A helical minibinder against a YbaB/EbfC family protein

The surface covered by the binder was mostly helical, a stretch of hydrophobic side chains bordered by charged ones, on a YbaB/EbfC family DNA-binding protein from Streptosporangiaceae. All structures and effects on binding described here came from computational prediction, not from experiment.

Target sequence: MGDAPEARGKEQPVYNLDADPANWREGDLERDAERAAKIMAWVEEARDELESIVGEGEAGEGQIKVTTTADGLVRDVVVTRRAMRLDSRTLAEQLLLAVGRAQDDAERRGRAMLDEALGEVLPPGTLDLGVVEEEQGRLLRLFERP

Starting binder sequence: MEKIIPIFEAQIELFDLLIFTLFPSGSPEGKELKKLIKKLEKLAKEIKETGSVSKEQREEIRELFSEISEELKKKINQ

Folding the sequences together gives this model.
Amino acid sequence: MGDAPEARGKEQPVYNLDADPANWREGDLERDAERAAKIMAWVEEARDELESIVGEGEAGEGQIKVTTTADGLVRDVVVTRRAMRLDSRTLAEQLLLAVGRAQDDAERRGRAMLDEALGEVLPPGTLDLGVVEEEQGRLLRLFERP
Amino acid sequence: MEKIIPIFEAQIELFDLLIFTLFPSGSPEGKELKKLIKKLEKLAKEIKETGSVSKEQREEIRELFSEISEELKKKINQ
């Protein structure tokens, strides 16, 4: 039974004794709040982990290497002495290819991290919005309870 | 209401993280989704200040969440 002892007027009349399941679920509100705190902690931790993600991409037979942030901003470009022997057009084309590959890698790493982490906090499965949508439905119902 | 606002804020932050992760920086879709996040943040601030949620605000929240969720599903399923 949910604990609502501080009800002034007592017996919080509207939420406590009708057929509305929300009156039975004051403990469920506390559990939802606890889950939200865990989600917030997870989000902060995930943002810290995303800061450590480095997307990596190569081209020019490994002689051109690019790294990016999690959201695809280029961080570093390494061009070896051997790659500098390419004509300028080829060098540019291979650099763009490496950038695209790094951006794709960053996206894959970010998706993998989120999918794994969501499985640890929410029901296992996938990065799948059904769980998120269920929580949103619960939230909207909670907004009907001032 | 003090217990409900953190739940709302957590959902906003989760969506914000997903948008950041799944959409390239500066993409048109990402920019539009960030505008929707900003609207949700404004609603959260208004609700926190008033302590209540109007029917109009609740429907706007439903619409914004639905719009963001739809775009996230498209991206995830690519």
């Amino acid at each position: 039974m949910g604990d609502a002892p501080e009800a002034r007027g007592k017996e919080q009349p509207v939420y406590n004794l009708d057929a509305d399941p929300a009156n039975w679920r004051e403990g469920d509100l506390e559990r939802d709040a606890e889950r939200a705190a865990k989600i917030m902690a997870w989000v902060e931790e995930a943002r810290d982990e995303l800061e450590s993600i480095v997307g990596e991409g190569e081209a020019g037979e490994g002689q051109i290497k690019v790294t990016t942030t999690a959201d695809g901003l280029v961080r570093d470009v390494v061009v070896t002495r051997r790659a500098m022997r390419l004509d300028s057009r080829t060098l540019a084309e291979q650099l763009l290819l490496a950038v695209g590959r790094a951006q794709d890698d960053a996206e894959r790493r970010g998706r993998a991290m989120l999918d794994e982490a969501l499985g640890e906090v929410l029901p296992p499965g996938t990065l799948d919005l059904g769980v998120v949508e269920e929580e949103q439905g619960r939230l909207l119902r909670l907004f009907e309870r001032p | 209401m003090e217990k409900i606002i953190p739940i709302f804020e957590a959902q906003i932050e989760l969506f914000d993280l997903l948008i950041f992760t799944l959409f390239p920086s500066g993409s048109p879709e990402g920019k539009e989704l960030k505008k929707l996040i900003k609207k949700l943040e404004k609603l959260a601030k208004e609700i926190k200040e008033t302590g209540s949620v109007s029917k109009e605000q609740r429907e706007e929240i439903r619409e914004l969440f639905s719009e963001i969720s739809e775009e996230l599903k498209k991206k995830i399923n690519q």

The 78-residue binder met this surface mainly through its first and third helices. Each variant carried two substitutions and was compared with the incumbent, the best design up to that point, so neither substitution could be judged alone. Substituted residues always belong to the binder, and the partners they touch to the target.

The first variant changed Lys3 to Glu and Leu14 to Ile. Lys3 had formed a salt bridge with target Glu30, while Leu14 had rested against Trp42 and Val132. The predicted effect was negative. Glu3 put like charges together, and Ile14 traded its partners for Ile39, either of which could have been costly.

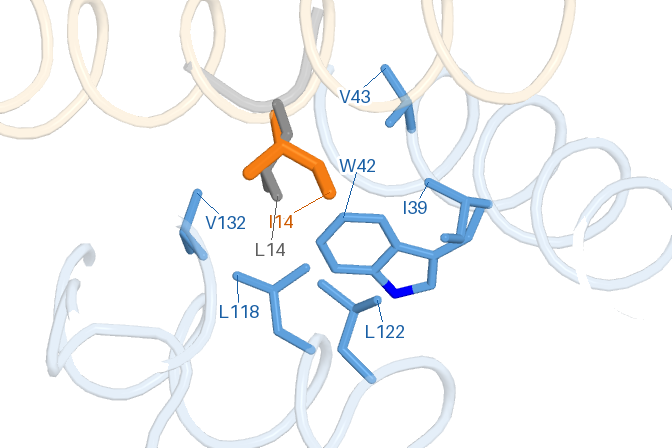
Leu14 to Ile near target Ile39, Trp42 and Val132, with the old side chain gray, the new one orange and target residues blue. Throughout, dashed lines are the polar contacts of just the one model drawn; only those that persist from model to model count as bonds in the text.

Leu17 to Phe was paired with Phe65 to Arg. Leu17 had nestled among target Trp42, Val43, Ala46 and Leu114, and Phe65 had covered Gln136 and Leu139. The pair was predicted to destabilize the complex severely. No reliable binding arrangement emerged, but extra bulk at one greasy site and a charge at the other were plausible causes.

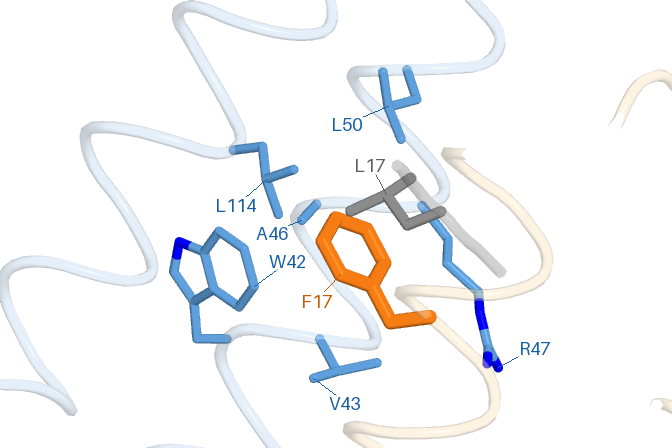
Leu17 to Phe among target Trp42, Val43, Ala46 and Leu114.

Ser25 to Asp and Lys75 to Gln altered a backbone hydrogen-bond partner of target Asp71 and a salt-bridge partner of Glu107, respectively. This variant was expected to be a weaker binder. Asp25 brought negative charge beside Asp71 and Gln75 lost the bridge, suggesting poorer charge matching at both sites.

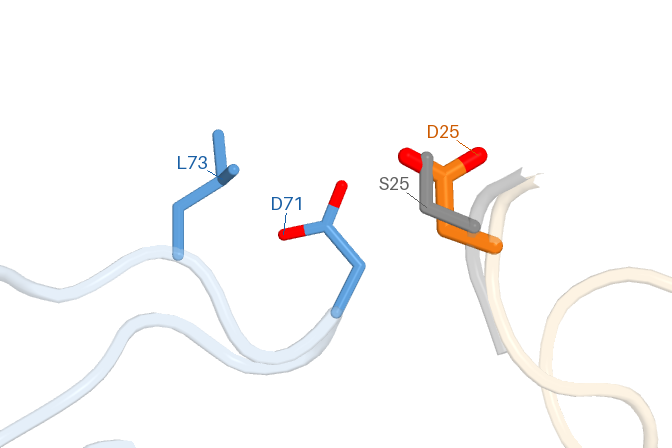
Ser25 to Asp beside target Asp71 and Leu73.

Leu14 to Met and Phe65 to Trp enlarged or lengthened the side chains facing target Trp42 and Val132, and Gln136 and Leu139. The predicted effect was negative. Trp65 kept its partners, but Met14 exchanged Trp42 for Ile39 and binder Ser69 lost its hydrogen bond to Glu133, perhaps reflecting a shifted fit.

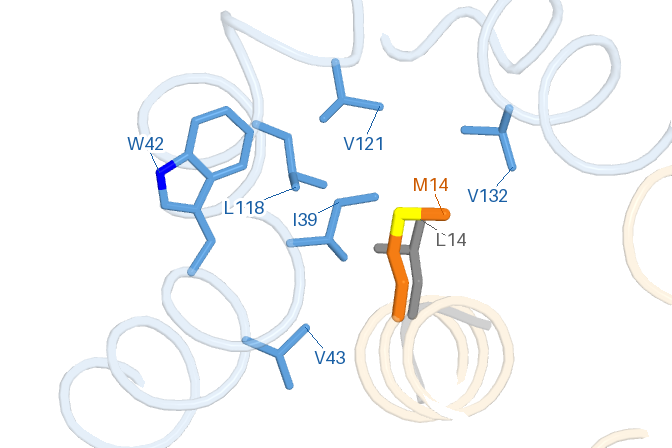
Leu14 to Met near target Ile39, Trp42 and Val132.

Lys3 to Thr and Leu14 to Trp revisited the bridge to target Glu30 and the contact with Trp42 and Val132. A much weaker binder was expected. Thr3 made no bridge, and Trp14 left Trp42 for Leu122, possibly because its ring did not fit the space leucine had occupied.

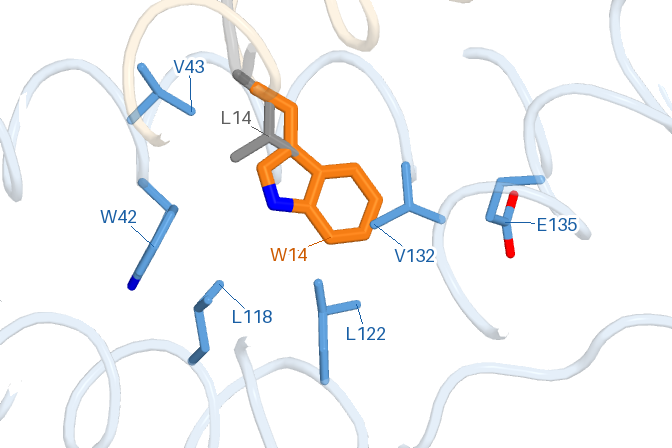
Leu14 to Trp near target Trp42, Leu122 and Val132.

Pro6, which only grazed target Ala36, was changed to Gln, and Leu17, in the cluster around Trp42, to Ala. These substitutions were predicted to destabilize the complex. Gln6 stayed peripheral, while Ala17 had no lasting contact and probably left a hydrophobic hollow unfilled.

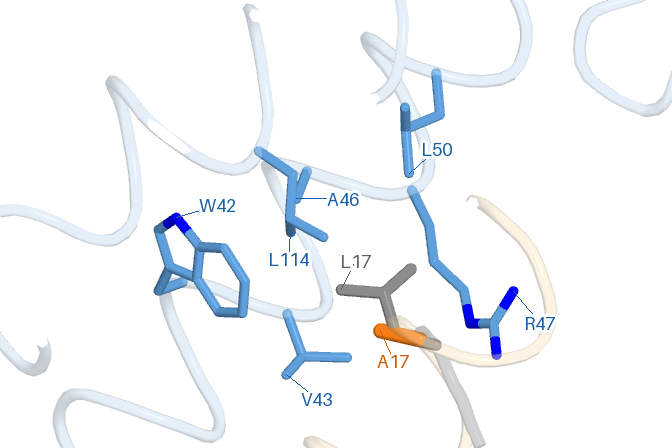
Leu17 to Ala facing target Trp42, Val43, Ala46 and Leu114.

Phe15 to Leu came with Pro24 to Gly. Phe15 had leaned on target Val132 and Gln136, and Pro24 had brushed Asp71. The predicted effect was positive, and this variant became the incumbent. Both new residues touched the target only lightly, while binder Gln11 moved against Glu135 and Ser69 switched its hydrogen bond to Gln136. A smaller side chain or a freer loop may have let the helices settle, though the contacts gave no clear explanation.

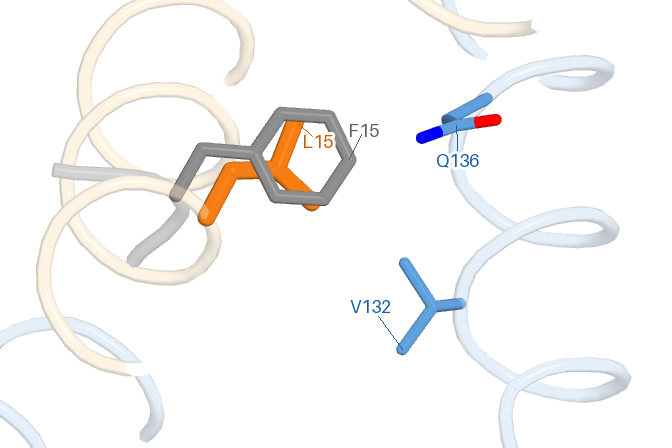
Phe15 to Leu beside target Val132 and Gln136.

Glu13 to Asp and Asp16 to Arg changed the residues that formed salt bridges with target Arg47. The predicted effect was strongly negative. Asp13 no longer bridged to the arginine, apparently being too short, and Arg16 confronted it with another positive charge.

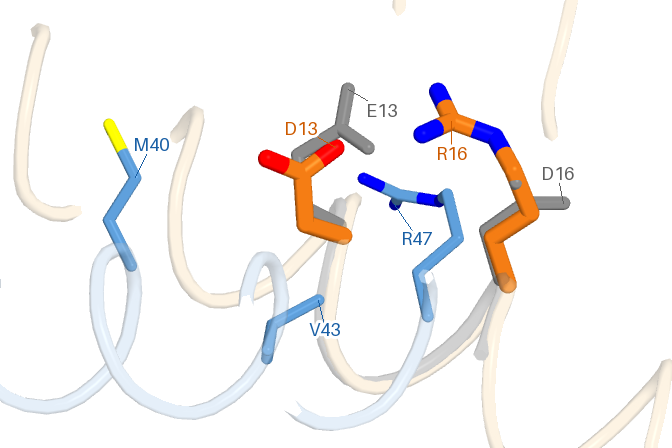
Glu13 to Asp and Asp16 to Arg near target Met40, Val43 and Arg47.

Lys3 to Val accompanied Ile7 to Arg. Lys3 had paired with target Glu30, and Ile7 had lain against a patch including Ala36 and Leu139. The variant was expected to be a weaker binder. Arg7 formed salt bridges with Asp32 and Glu135, but approached the target's Arg35 and lost Ala36, while Val3 gave up its bridge. The new ion pairs seemingly did not repay these costs.

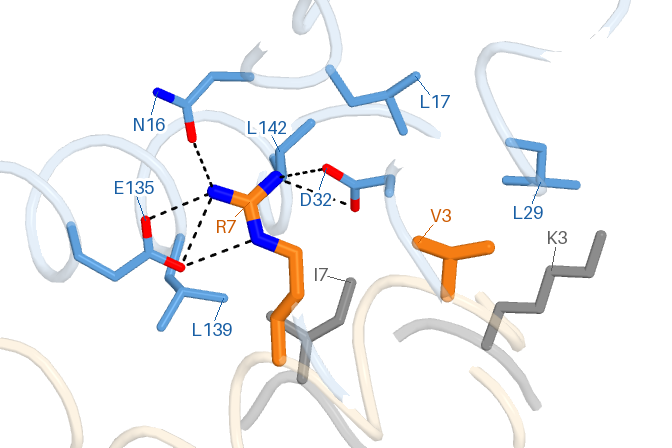
Ile7 to Arg and Lys3 to Val near target Leu29, Asp32, Glu135 and Leu139.

Phe65 to Tyr and Lys75 to Ile altered the ring over target Gln136 and Leu139 and the partner of Glu107. They were predicted to destabilize the complex greatly, and the model could not place the binder with confidence. Burying a hydroxyl or removing the salt bridge might have been responsible.

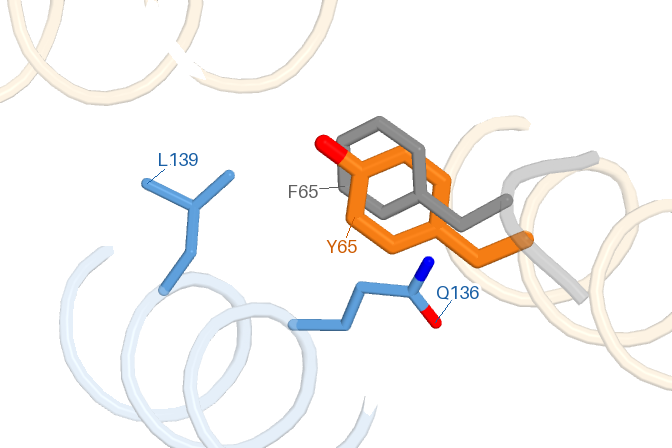
Phe65 to Tyr beside target Gln136 and Leu139.

Gln11 to Asn was combined with Glu13 to Lys. Gln11 had hydrogen-bonded to the backbone of target Glu135 and touched Leu139, while Glu13 had bridged to Arg47. The predicted effect was negative. Asn11 hardly reached the surface, and Lys13 kept its contact with Met40 but lost the bridge, so both reach and charge probably mattered.

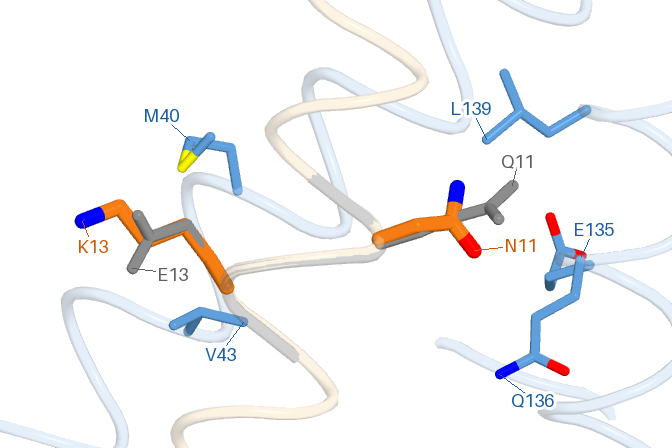
Gln11 to Asn and Glu13 to Lys near target Met40, Glu135 and Leu139, with the old binder laid onto the new pose.

Met1, resting on target Phe143, was changed to Leu, and Leu15, skimming Val132 and Gln136, to Val. This variant was expected to be a far weaker binder. Leu1 retained Phe143 and Val15 still brushed Gln136, but binder Leu17 lost Ala46 and Phe65 lost Leu139. These modest changes did not explain so large a drop, although valine's poor suitability for helices may have contributed.

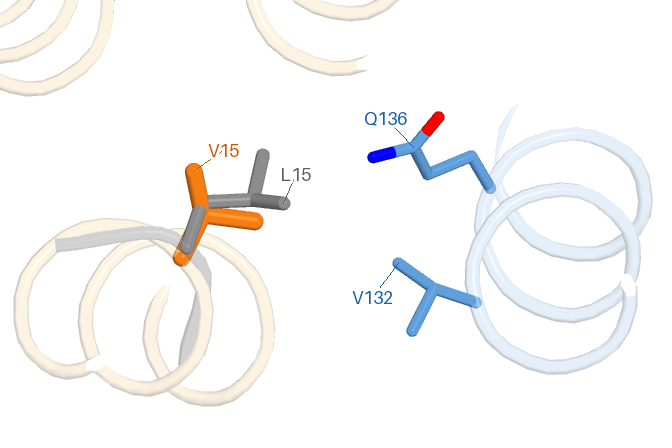
Leu15 to Val beside target Val132 and Gln136.

Ala10 to Glu and Leu72 to Ala replaced a small residue against target Ala36 and Met40 and a larger one against Leu129. The predicted effect was strongly negative. Ala72 still touched Leu129, but Glu10 pressed a charge against Ala36, Ile39 and Met40. Binder Ile7 and Leu14 both lost contacts, as though the first helix had been pushed aside.

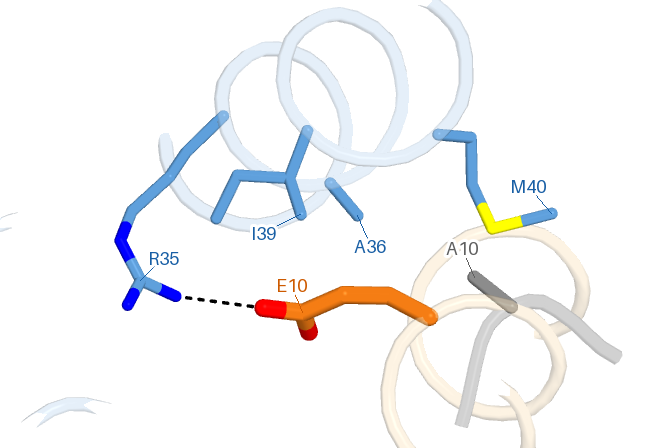
Ala10 to Glu facing target Ala36, Ile39 and Met40.

Gln11 to Leu and Thr21 to Val replaced polar residues, the former against target Glu135 and Leu139, the latter against Gly110 and Leu114. The pair was predicted to stabilize the complex and was carried into a new incumbent. Leu11 kept both neighbors despite losing the backbone hydrogen bond, and Val21 added Leu50. Nonpolar side chains probably suited these leucine-lined sites better.

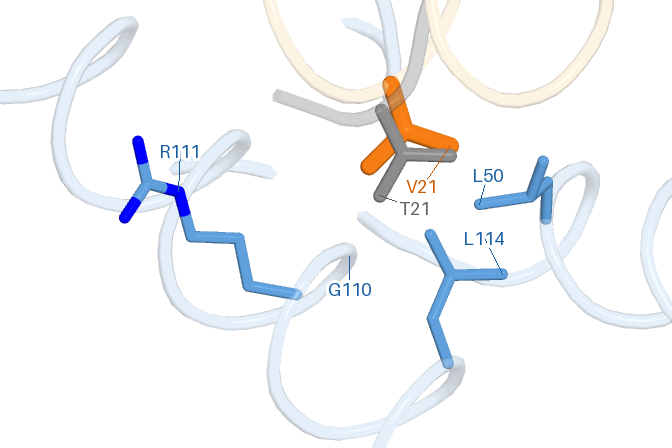
Thr21 to Val among target Leu50, Gly110 and Leu114.

Leu17, now against target Trp42, Val43 and Arg47, was changed to Met, and Ile76, against Leu129, to Ser. A much weaker binder was expected. Met17 exchanged Trp42 for Ala46, and Ser76 made only glancing contacts, which suggested a loss of hydrophobic fit in both helices.

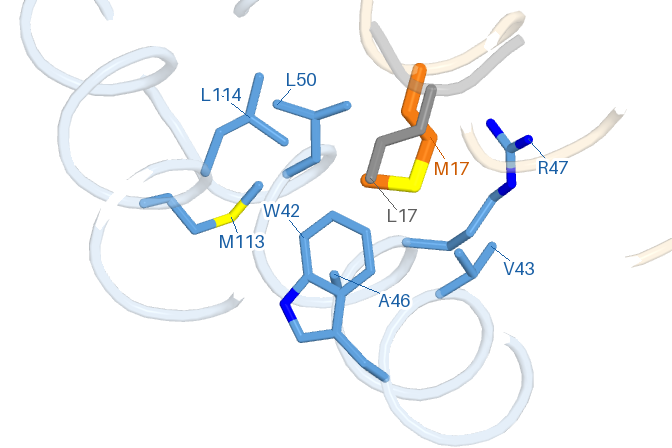
Leu17 to Met near target Trp42, Val43, Ala46 and Arg47.

Phe8 to Trp came with Ala10 to Asp. Phe8 had adjoined target Leu139 and Phe143, and Ala10 had faced Ala36, Ile39 and Met40. They were predicted to destabilize the complex severely, leaving no trustworthy model of binding. An acid at position 10 again seemed ill suited, though the larger ring could also have interfered.

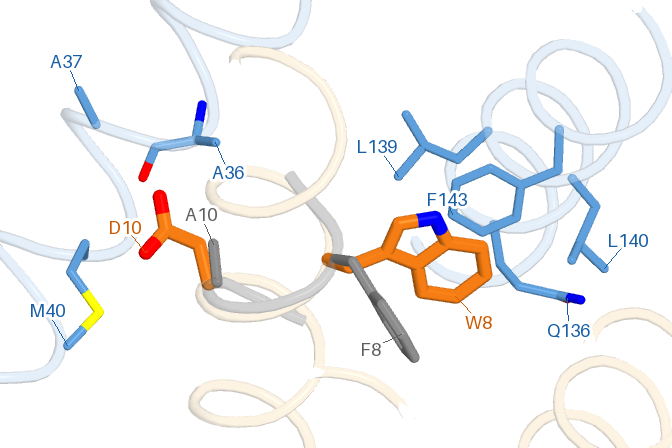
Ala10 to Asp and Phe8 to Trp near target Ala36, Met40, Leu139 and Phe143.

Leu14 to Met returned, this time with Phe20 to Tyr. Leu14 now sat among target Ile39, Trp42, Val43 and Val132, and Phe20 against Leu50 and Asp71. The predicted effect was negative. Tyr20 kept its partners, whereas Met14 lost Val43 and binder Ala10 lost Ala36, hinting that leucine's shape fitted better.

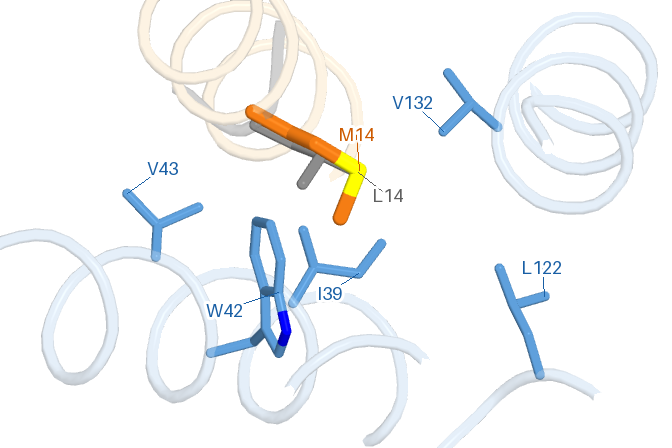
Leu14 to Met among target Ile39, Trp42, Val43 and Val132.

Lys3 to Glu and Phe65 to Trp were then tried together. In this incumbent, Lys3 bridged to target Glu26, and Phe65 covered Gln136, Leu139 and Leu140. The variant was expected to be a weaker binder. Glu3 lost the bridge, and Trp65 moved off the leucines toward Val132, probably weakening both charge pairing and packing.

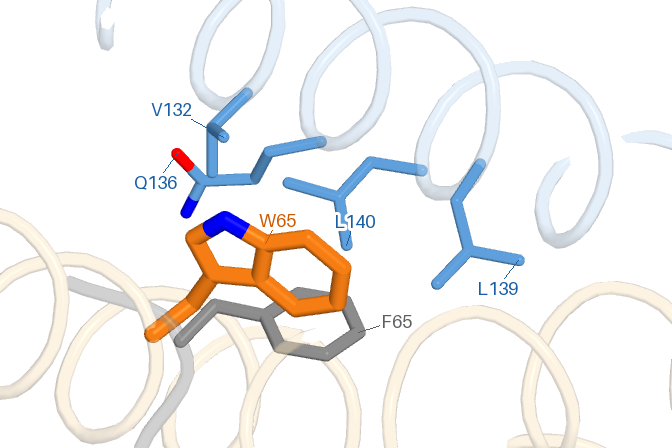
Phe65 to Trp near target Val132, Gln136, Leu139 and Leu140.

Ser69 to Arg was paired with Lys75 to Val. Ser69 had hydrogen-bonded to target Gln136, while Lys75 had bridged to Glu107 and made a backbone hydrogen bond with Arg111. The predicted effect was strongly negative. Arg69 gained a salt bridge with Glu133 but lost Gln136, and Val75 lost steady contact altogether. The gain apparently could not offset the losses.

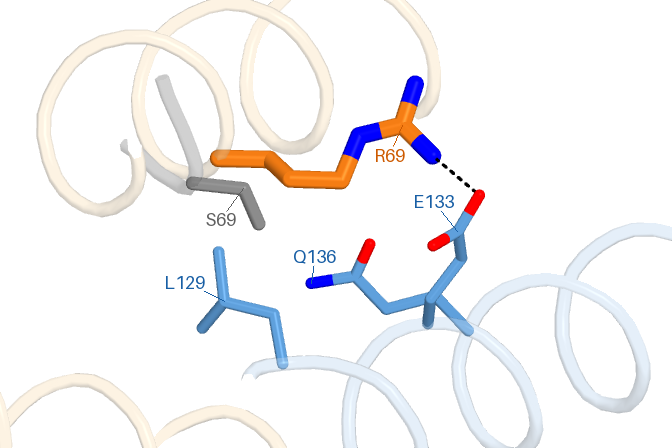
Ser69 to Arg near target Leu129, Glu133 and Gln136.

The best design overall combined Gln11 to Leu, Phe15 to Leu, Thr21 to Val and Pro24 to Gly. It was expected to be a far stronger binder than the starting design, and its interface was predicted with confidence.

Final binder sequence: MEKIIPIFEALIELLDLLIFVLFGSGSPEGKELKKLIKKLEKLAKEIKETGSVSKEQREEIRELFSEISEELKKKINQ

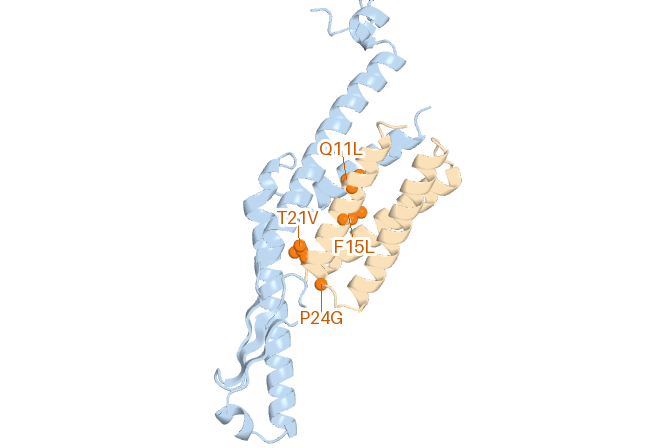
The whole final complex, with the target pale blue, the binder pale orange and the side chains that differ from the start as orange spheres.

The predictions favored a closely fitted hydrophobic face on the binder. It comprised Ile4, Ile7, Phe8, Leu11 and Phe65 around target Leu139 and Phe143, a small Ala10 against Ala36 and Met40, Leu14 and Leu17 at Trp42 and Val43, Phe20 and Val21 at Leu50, and Leu72 and Ile76 at Leu129. Leu15 and Gly24 were favored as a pair at the margin.

Around this face, the predictions favored complementary charges: binder Glu13 and Asp16 for target Arg47, Lys3 for Glu26 or Glu30, and Lys75 for Glu107, with a neutral Ser25 beside Asp71. They disfavored variants that put charges on the hydrophobic face, brought like charges together, or reshaped the side chains at binder positions 14, 17 and 65, even where a new salt bridge formed.